The starting design is a helical minibinder of 71 residues, directed against a bacterial DRTGG domain-containing protein.

Target sequence: MKVSEIVETLDAKVFIGQDHLDLDVQSACGADLMSDVMAFVKERVVLLTGLMNPQALRTADLLDIKVIVFVRGKKPTADLIEMAEEMGMILMTTKYSMFLACGRLYEAGLKRGGIREIS

Starting binder sequence: ESIDELIDILLELYWFYKKKAKKKKESPEKIEEVRRKMIRRMQQLAKGNSDGEEELKEMLKMLYEKLEQLQ

Predicted structure:
């Protein structure tokens, strides 16, 4: 799925990375706890989160995540946008909640995500 | 929340290391080795597979040593 398709599916506003909307992603991760992101993320992931702080961007950078969707209509600060630019990331915001945003991406064909065995 | 604070400090220091290593033209293979080590140890912490505080402290020490080598 291309990032441009994510923008359309989520009726999203792009704040930085507009020149890279043809990037492909293979899976999605919706999480507000960055330890969960680390436990489940593999490659070519879009991160959906309600966490609007530098930790989310630093976690994404470590994992080579290039696409972050903020849920519930939250607008990133100028400092966060600048940080994302330095990291070469695409930031966008959707009005949808985590559940609705993930569901819309799933219905649009982005059905891969992390799983962890129950032990 | 000391584990979350250590993770945040570690991620910030990794970003600083990455920027400095690229500016000093360190080999991409060495930068990737550091990244993979960090990911492996953080994933173990997230899964509860290791002593989290000791692992994070060792990673901080390693990053500081790498930064010293780049100065």
């Amino acid at each position: 799925m291309k990032v441009s398709e994510i923008v359309e599916t989520l009726d999203a506003k792009v704040f930085i990375g507009q020149d890279h909307l043809d990037l492909d992603v293979q899976s999605a991760c919706g999480a507000d706890l960055m330890s969960d992101v680390m436990a489940f993320v593999k490659e070519r992931v879009v991160l959906l989160t309600g966490l609007m702080n530098p930790q989310a961007l630093r976690t994404a950078d470590l994992l080579d995540i290039k696409v972050i969707v903020f849920v519930r209509g939250k607008k990133p600060t100028a400092d966060l946008i600048e940080m994302a630019e330095e990291m070469g990331m695409i930031l966008m915001t959707t009005k949808y909640s985590m559940f609705l945003a993930c569901g819309r991406l799933y219905e649009a064909g982005l059905k891969r995500g992390g799983i962890r065995e129950i032990s | 929340e000391s584990i979350d604070e250590l993770i945040d400090i570690l991620l910030e220091l990794y970003w600083f290391y990455k920027k400095k290593a690229k500016k000093k033209k360190e080999s991409p293979e060495k930068i990737e080795e550091v990244r993979r080590k960090m990911i492996r140890r953080m994933q173990q912490l997230a899964k509860g597979n290791s002593d989290g505080e000791e692992e994070l402290k060792e990673m901080l020490k390693m990053l500081y040593e790498k930064l010293e080598q780049l100065q």

Binder helix 1 lies along target Gln55, Arg58, Thr59, Asp61 and Leu62, and reaches Glu86 and Met87. Helix 2 covers target Leu62 and Leu63 and the neighboring patch of Ser35, Met38 and Ala39. All structures and binding effects described here are computed rather than measured. Each mutant is compared with the parent sequence, the best design up to that point; replacements are always in the binder, and the partners they contact are in the target.

## Mutant 1: I39L

Binder Ile39 rests against target Leu62 and Leu63. Its replacement is predicted to be tolerated, without gain. Leucine touches the same pair, suggesting that either branched shape fits, and the parent is kept.

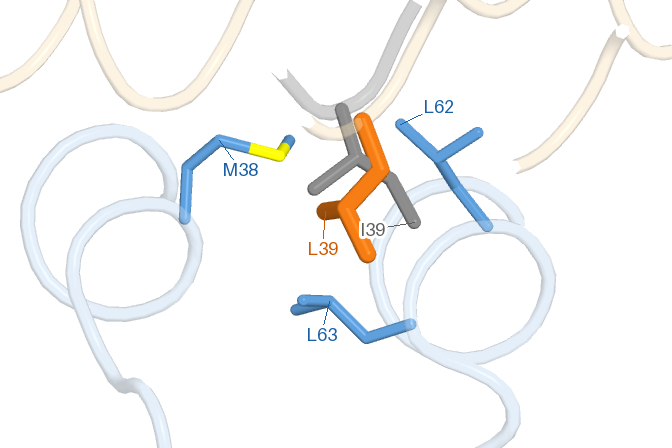
I39L near target Met38, Leu62 and Leu63, with the old side chain gray, the new one orange and target residues blue. In every panel, a dashed line is a polar contact in that particular model; the text goes by what most predictions agree on, which may be fewer bonds.

## Mutant 2: L11M+W15F+K18E+R35F

Binder Leu11 contacts target Arg58, Thr59 and Leu62, while Trp15 covers Asp61, Glu86 and Met87. Lys18 forms a salt bridge with Asp61, and Arg35 hydrogen-bonds to the Leu62 backbone. The predicted loss is large. The binder shifts: Met11 now meets target Met34 and Met38, Phe15 meets Gln55, Glu18 pairs with Arg58, and Phe35 lies over Arg58, Thr59 and Leu62. Changing so many anchors together probably undermines the original placement.

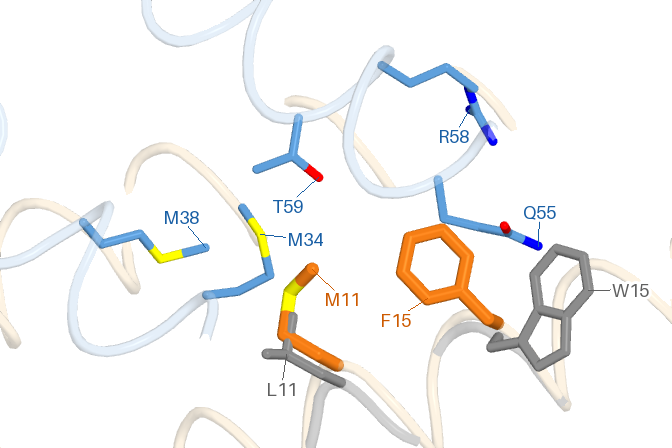
L11M and W15F near target Met34, Met38, Gln55 and Arg58, with the old binder laid onto the new pose.

## Mutant 3: D8H+L11I+K18R+A46Y

Binder Asp8 touches target Gln55 and pairs with Arg58, and Ala46 sits on Ser35 and Ala39; Leu11 and Lys18 engage Leu62 and Asp61, respectively. This mutant is predicted to bind worse. Arg18 retains its salt bridge and Tyr46 adds contacts with target Met38 and Arg116. However, His8 loses the Arg58 bridge and Ile11 no longer reaches Leu62, either of which may outweigh those additions.

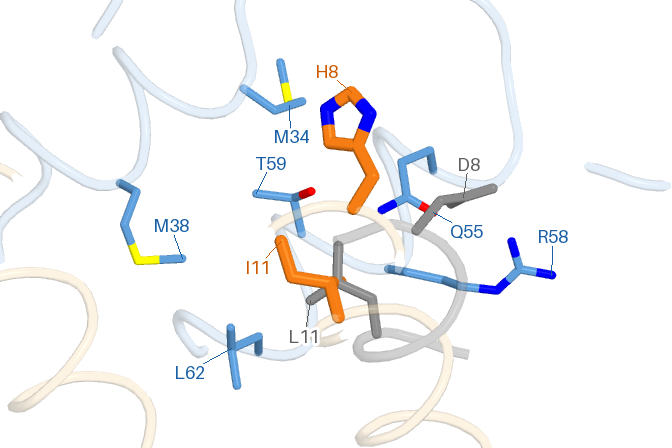
L11I and D8H near target Gln55, Arg58, Thr59 and Leu62.

## Mutant 4: D8L+M38Q

These replacements remove binder Asp8, the partner of target Arg58, and binder Met38, which leans on Leu62. They are predicted to impair binding severely. Leu8 touches target Met34 and Gln55 but cannot form a salt bridge, and polar Gln38 only grazes Leu62. Both the lost charge pair and the thinner hydrophobic cover could contribute.

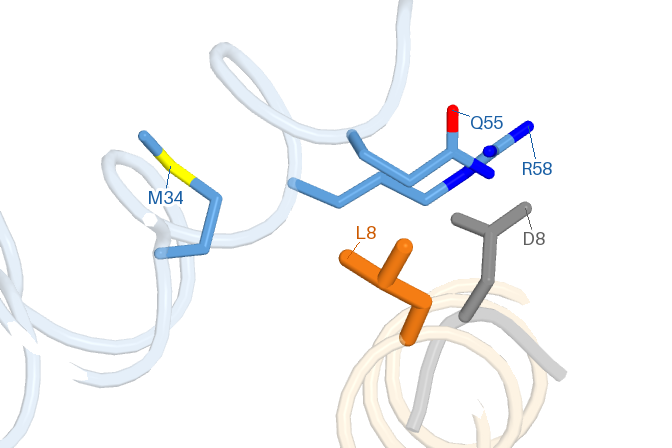
D8L near target Met34, Gln55 and Arg58.

## Mutant 5: W15R

The indole of binder Trp15 spans target Asp61, Glu86 and Met87. Arginine here is computed to be unfavorable. It pairs with Glu86 and still touches Met87, but leaves Asp61. Broad ring packing apparently serves this site better than an added charge pair, despite the acidic surroundings.

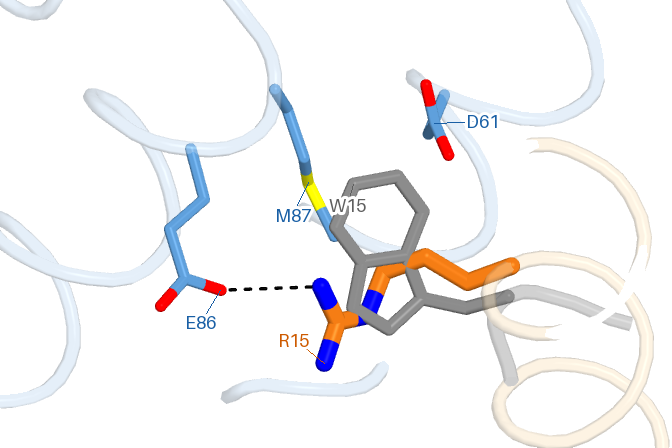
W15R near target Asp61, Glu86 and Met87.

## Mutant 6: D4E+I7M

Binder Asp4 and Ile7 make only glancing contact with target Gln55. Replacing both yields a predicted gain, and the mutant becomes the parent sequence. Glu4 hydrogen-bonds to the backbone of target Met34 and Ser35 and to the Ser35 and Gln55 side chains, while Met7 settles on Ser35 and Met38. Greater reach probably extends the interface, although the two contributions cannot be separated.

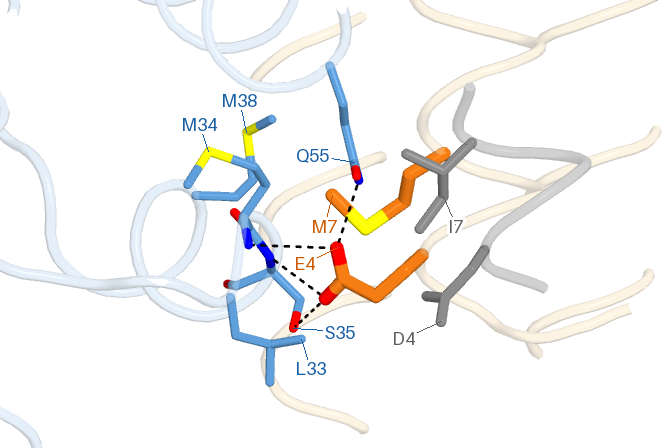
D4E and I7M near target Leu33, Met34, Ser35, Met38 and Gln55.

## Mutant 7: M62I

Binder Met62, in helix 3, has no lasting contact with the target. Predicted binding is essentially unchanged, and the replacement is not retained. Ile62 also stays clear of the interface, which likely explains the indifference.

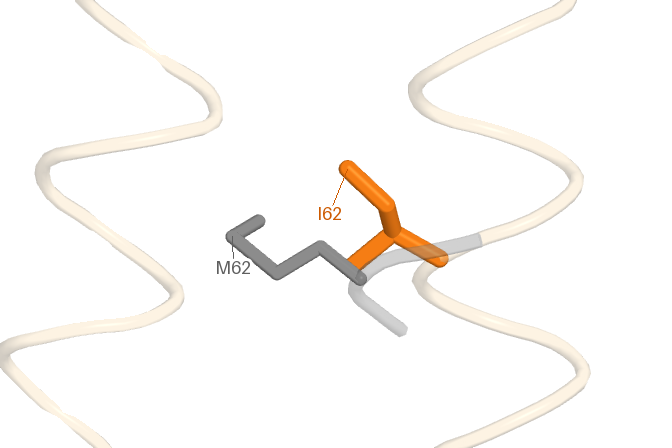
M62I, with no target residue close enough to be drawn.

## Mutant 8: Y17F+Q43R

Binder Tyr17 lies outside the interface, whereas Gln43 touches target Met38 and hydrogen-bonds to its backbone. The pair is computed to be neutral, so the parent stands. Phe17 remains uninvolved, and Arg43 adds a hydrogen bond to the target Val41 backbone without evident benefit.

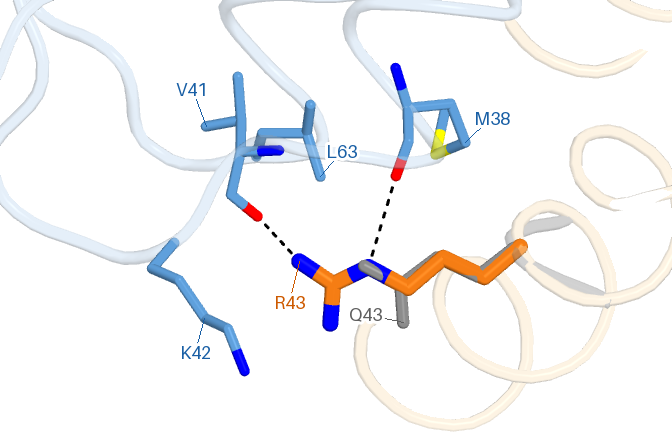
Q43R near target Met38, Val41, Lys42 and Leu63.

## Mutant 9: E4T+R35Y

Binder Glu4 bonds to target Met34, Ser35 and Gln55, and Arg35 to the Leu62 backbone. The mutant is predicted to bind far worse. Tyr35 preserves the backbone bond, but Thr4 loses touch with the target, and binder Asp8 and Leu11 release Arg58 and Thr59, respectively. The beginning of helix 1 appears to loosen.

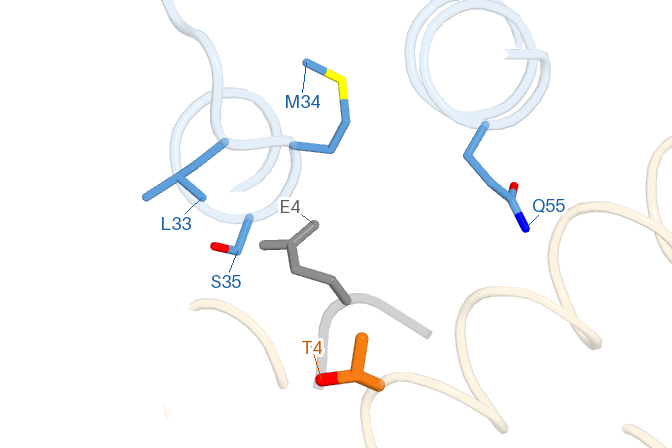
E4T near target Leu33, Met34, Ser35 and Gln55.

## Mutant 10: E4L+D8A

Here two binder carboxylates are removed: Glu4, bonded around target Ser35, and Asp8, paired with Arg58. The change is predicted to be damaging. Leu4 finds no stable partner, Ala8 touches only Gln55, and binder Met7 leaves target Ser35 and Met38. These polar contacts may help hold the neighboring hydrophobic residues in place.

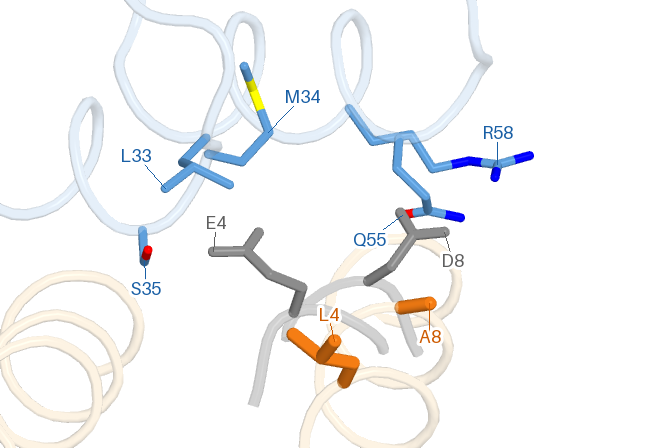
E4L and D8A near target Met34, Ser35, Gln55 and Arg58.

## Mutant 11: K47R

Binder Lys47 lies against target Ala39 and Arg116. Arginine makes no appreciable difference to predicted binding and is not adopted. It hydrogen-bonds to the Ala39 backbone while the main-chain bond to Arg116 disappears, plausibly an even exchange.

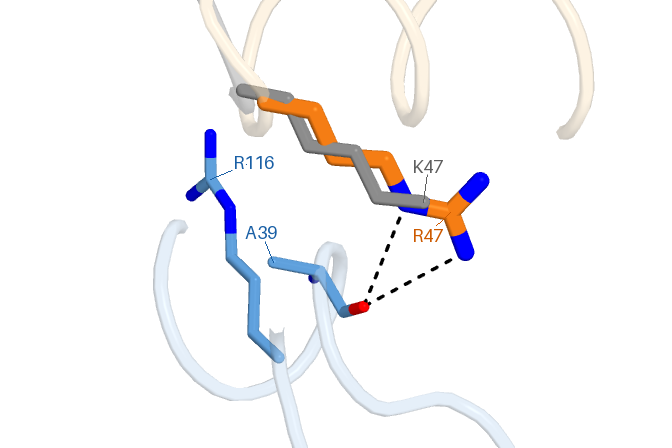
K47R near target Ala39 and Arg116.

## Mutant 12: E12K

Binder Glu12 lies alongside target Arg58 and forms a salt bridge with it. Reversing the charge is computed to be favorable, and this mutant becomes the parent sequence. Lys12 still leans on Arg58, now placing like charges close together. The contacts do not explain the gain, but the original bridge appears dispensable.

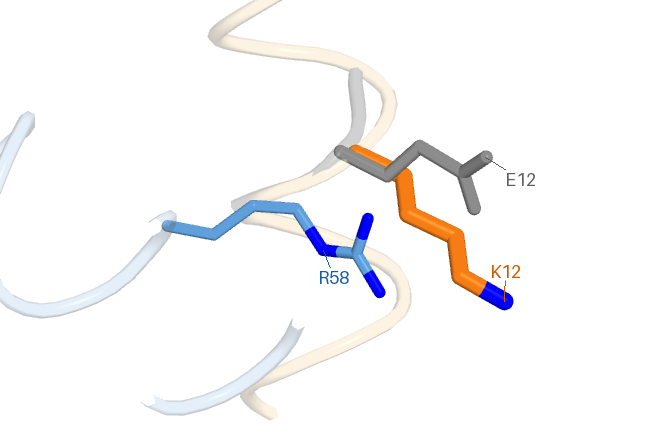
E12K beside target Arg58.

## Mutant 13: M7N+K12L

Binder Met7 covers target Ser35 and Met38, and Lys12 flanks Arg58. A large predicted loss follows their replacement. Leu12 maintains contact with Arg58, whereas Asn7 disengages and binder Glu4 loses its bonds to the Met34 and Ser35 backbone. The short, polar residue at position 7 is the likelier cause, though it is not tested alone.

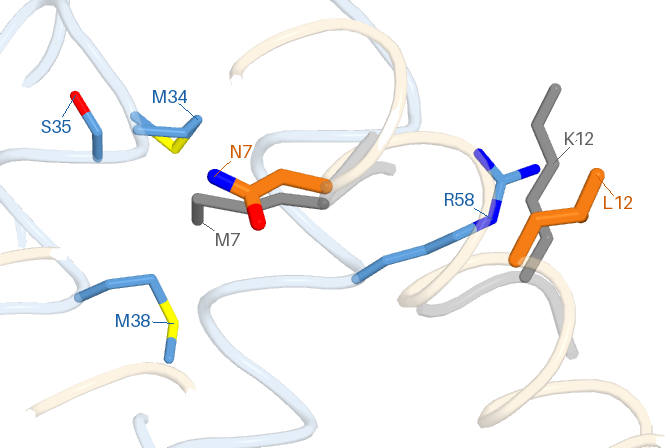
M7N and K12L near target Met34, Ser35, Met38 and Arg58.

## Mutant 14: E4P+M7L+D8E+K18Q

Binder Glu4 and Met7 engage the surface around target Ser35, while Asp8 and Lys18 pair with Arg58 and Asp61. The combination is computed to be strongly unfavorable. Neither Pro4 nor Leu7 holds a contact, Glu8 bonds to Gln55 instead of Arg58, and Gln18 keeps only a hydrogen bond to Asp61. Binder Leu11 also leaves Thr59 and Leu62, suggesting a general weakening along helix 1.

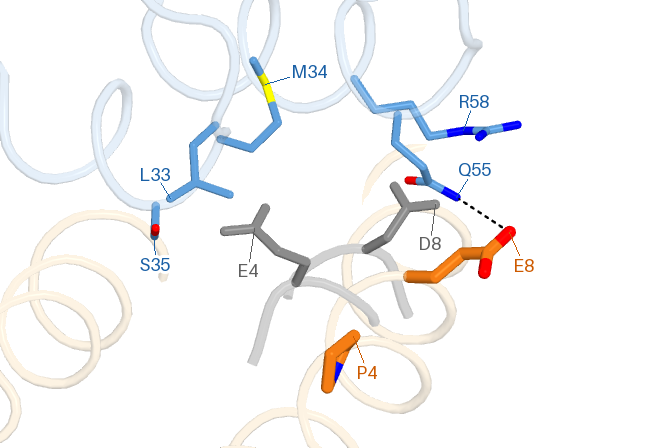
E4P and D8E near target Met34, Ser35, Gln55 and Arg58.

## Mutant 15: R35K+M42N

Binder Arg35 bonds to the backbone of target Leu62, and Met42 rests on target Met38. Predicted binding falls sharply. Lys35 trades the backbone bond for a salt bridge with Asp64, while Asn42 remains against Met38. A polar amide probably suits this hydrophobic spot poorly, but either replacement could be responsible.

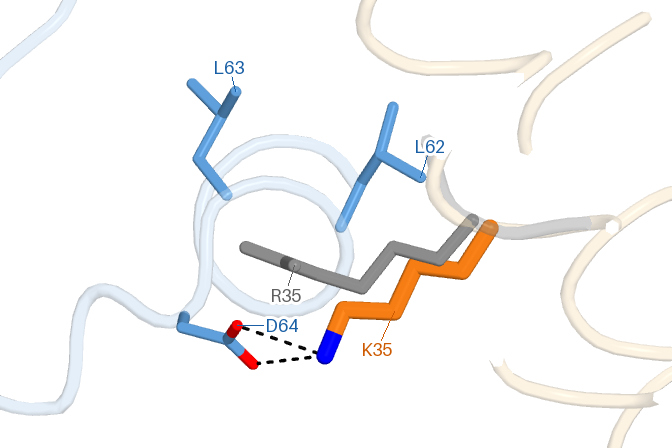
R35K near target Leu62, Leu63 and Asp64.

## Mutant 16: L11W+A46I

Binder Leu11 fits among target Arg58, Thr59 and Leu62, and Ala46 touches Ser35 and Met38. Enlarging both is predicted to be highly damaging. Ile46 keeps the same partners, while Trp11 leaves Thr59, bonds to the Arg58 backbone and extends to Asp61 and Met87. The indole may be too bulky for this central site, despite its wider reach.

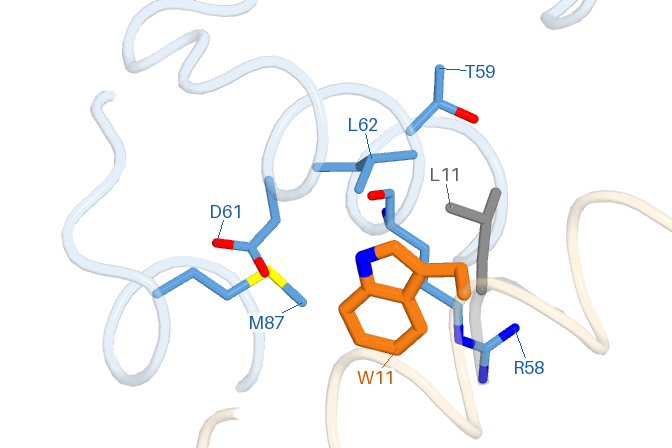
L11W near target Arg58, Thr59, Asp61, Leu62 and Met87.

## Mutant 17: K19R+I39A+Q43M+A46F

Binder Lys19 pairs with target Glu86, Ile39 touches Leu62 and Leu63, Gln43 bonds to the Met38 backbone, and Ala46 meets Ser35 and Met38. The set is predicted to improve binding and is retained. Arg19 adds packing to its salt bridge, binder Ala39 keeps only Leu62, Met43 reaches Val41 and Leu63, and Phe46 spreads over target Ser35, Met38 and Ala39. Fuller hydrophobic coverage may offset the loss of Glu4's bonds to the target backbone, although no single replacement can be credited.

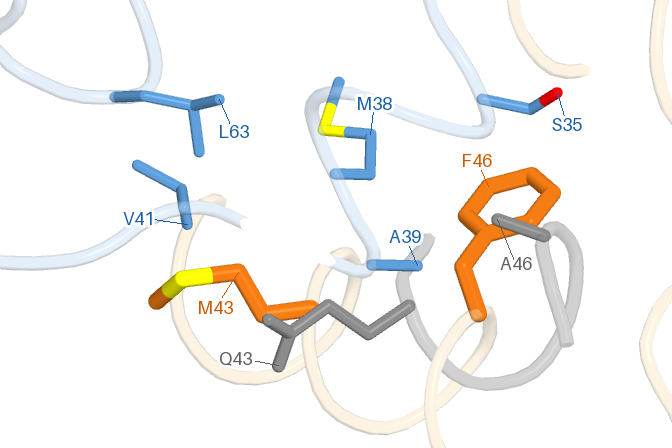
A46F and Q43M near target Ser35, Met38, Ala39, Val41 and Leu63.

## The final design and the target's preferences

The best design carries D4E+I7M+E12K+K19R+I39A+Q43M+A46F. It is predicted to bind far better than the starting design, with a confidently modelled interface.

Final binder sequence: ESIEELMDILLKLYWFYKRKAKKKKESPEKIEEVRRKMARRMMQLFKGNSDGEEELKEMLKMLYEKLEQLQ

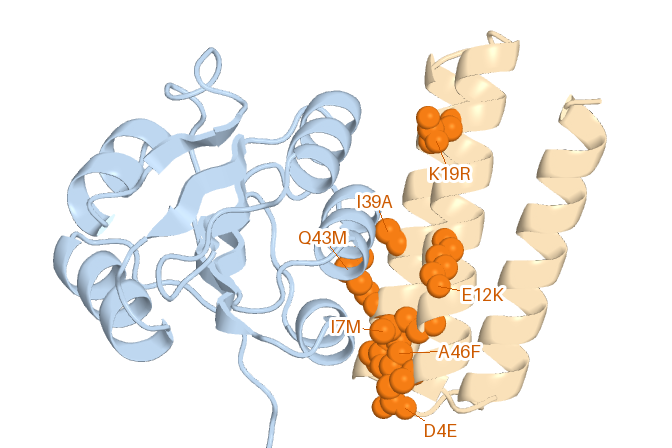
The final complex, with the target pale blue, the binder pale orange and side chains that differ from the start as orange spheres.

The predictions favor hydrophobic coverage of target Met38 and Leu62, supplied by binder Met7, Leu11 and Met42 and extended by Met43 and Phe46. Binder position 39 accommodates leucine or, alongside other replacements, alanine. At position 15, a broad tryptophan ring over target Asp61, Glu86 and Met87 is preferred to arginine. Around this core, the favored design places Lys18 and Arg19 opposite target Asp61 and Glu86, Arg35 on the Leu62 backbone, and lysine rather than glutamate at position 12.

The predictions argue against polar amides at binder positions 7, 38 and 42, and against replacing Leu11 or Arg35. Glu4 and Asp8 are also best kept, although neither is a prominent contact in the final model. These cautions rest on combined replacements and are therefore less certain than the single-replacement results at positions 12 and 15.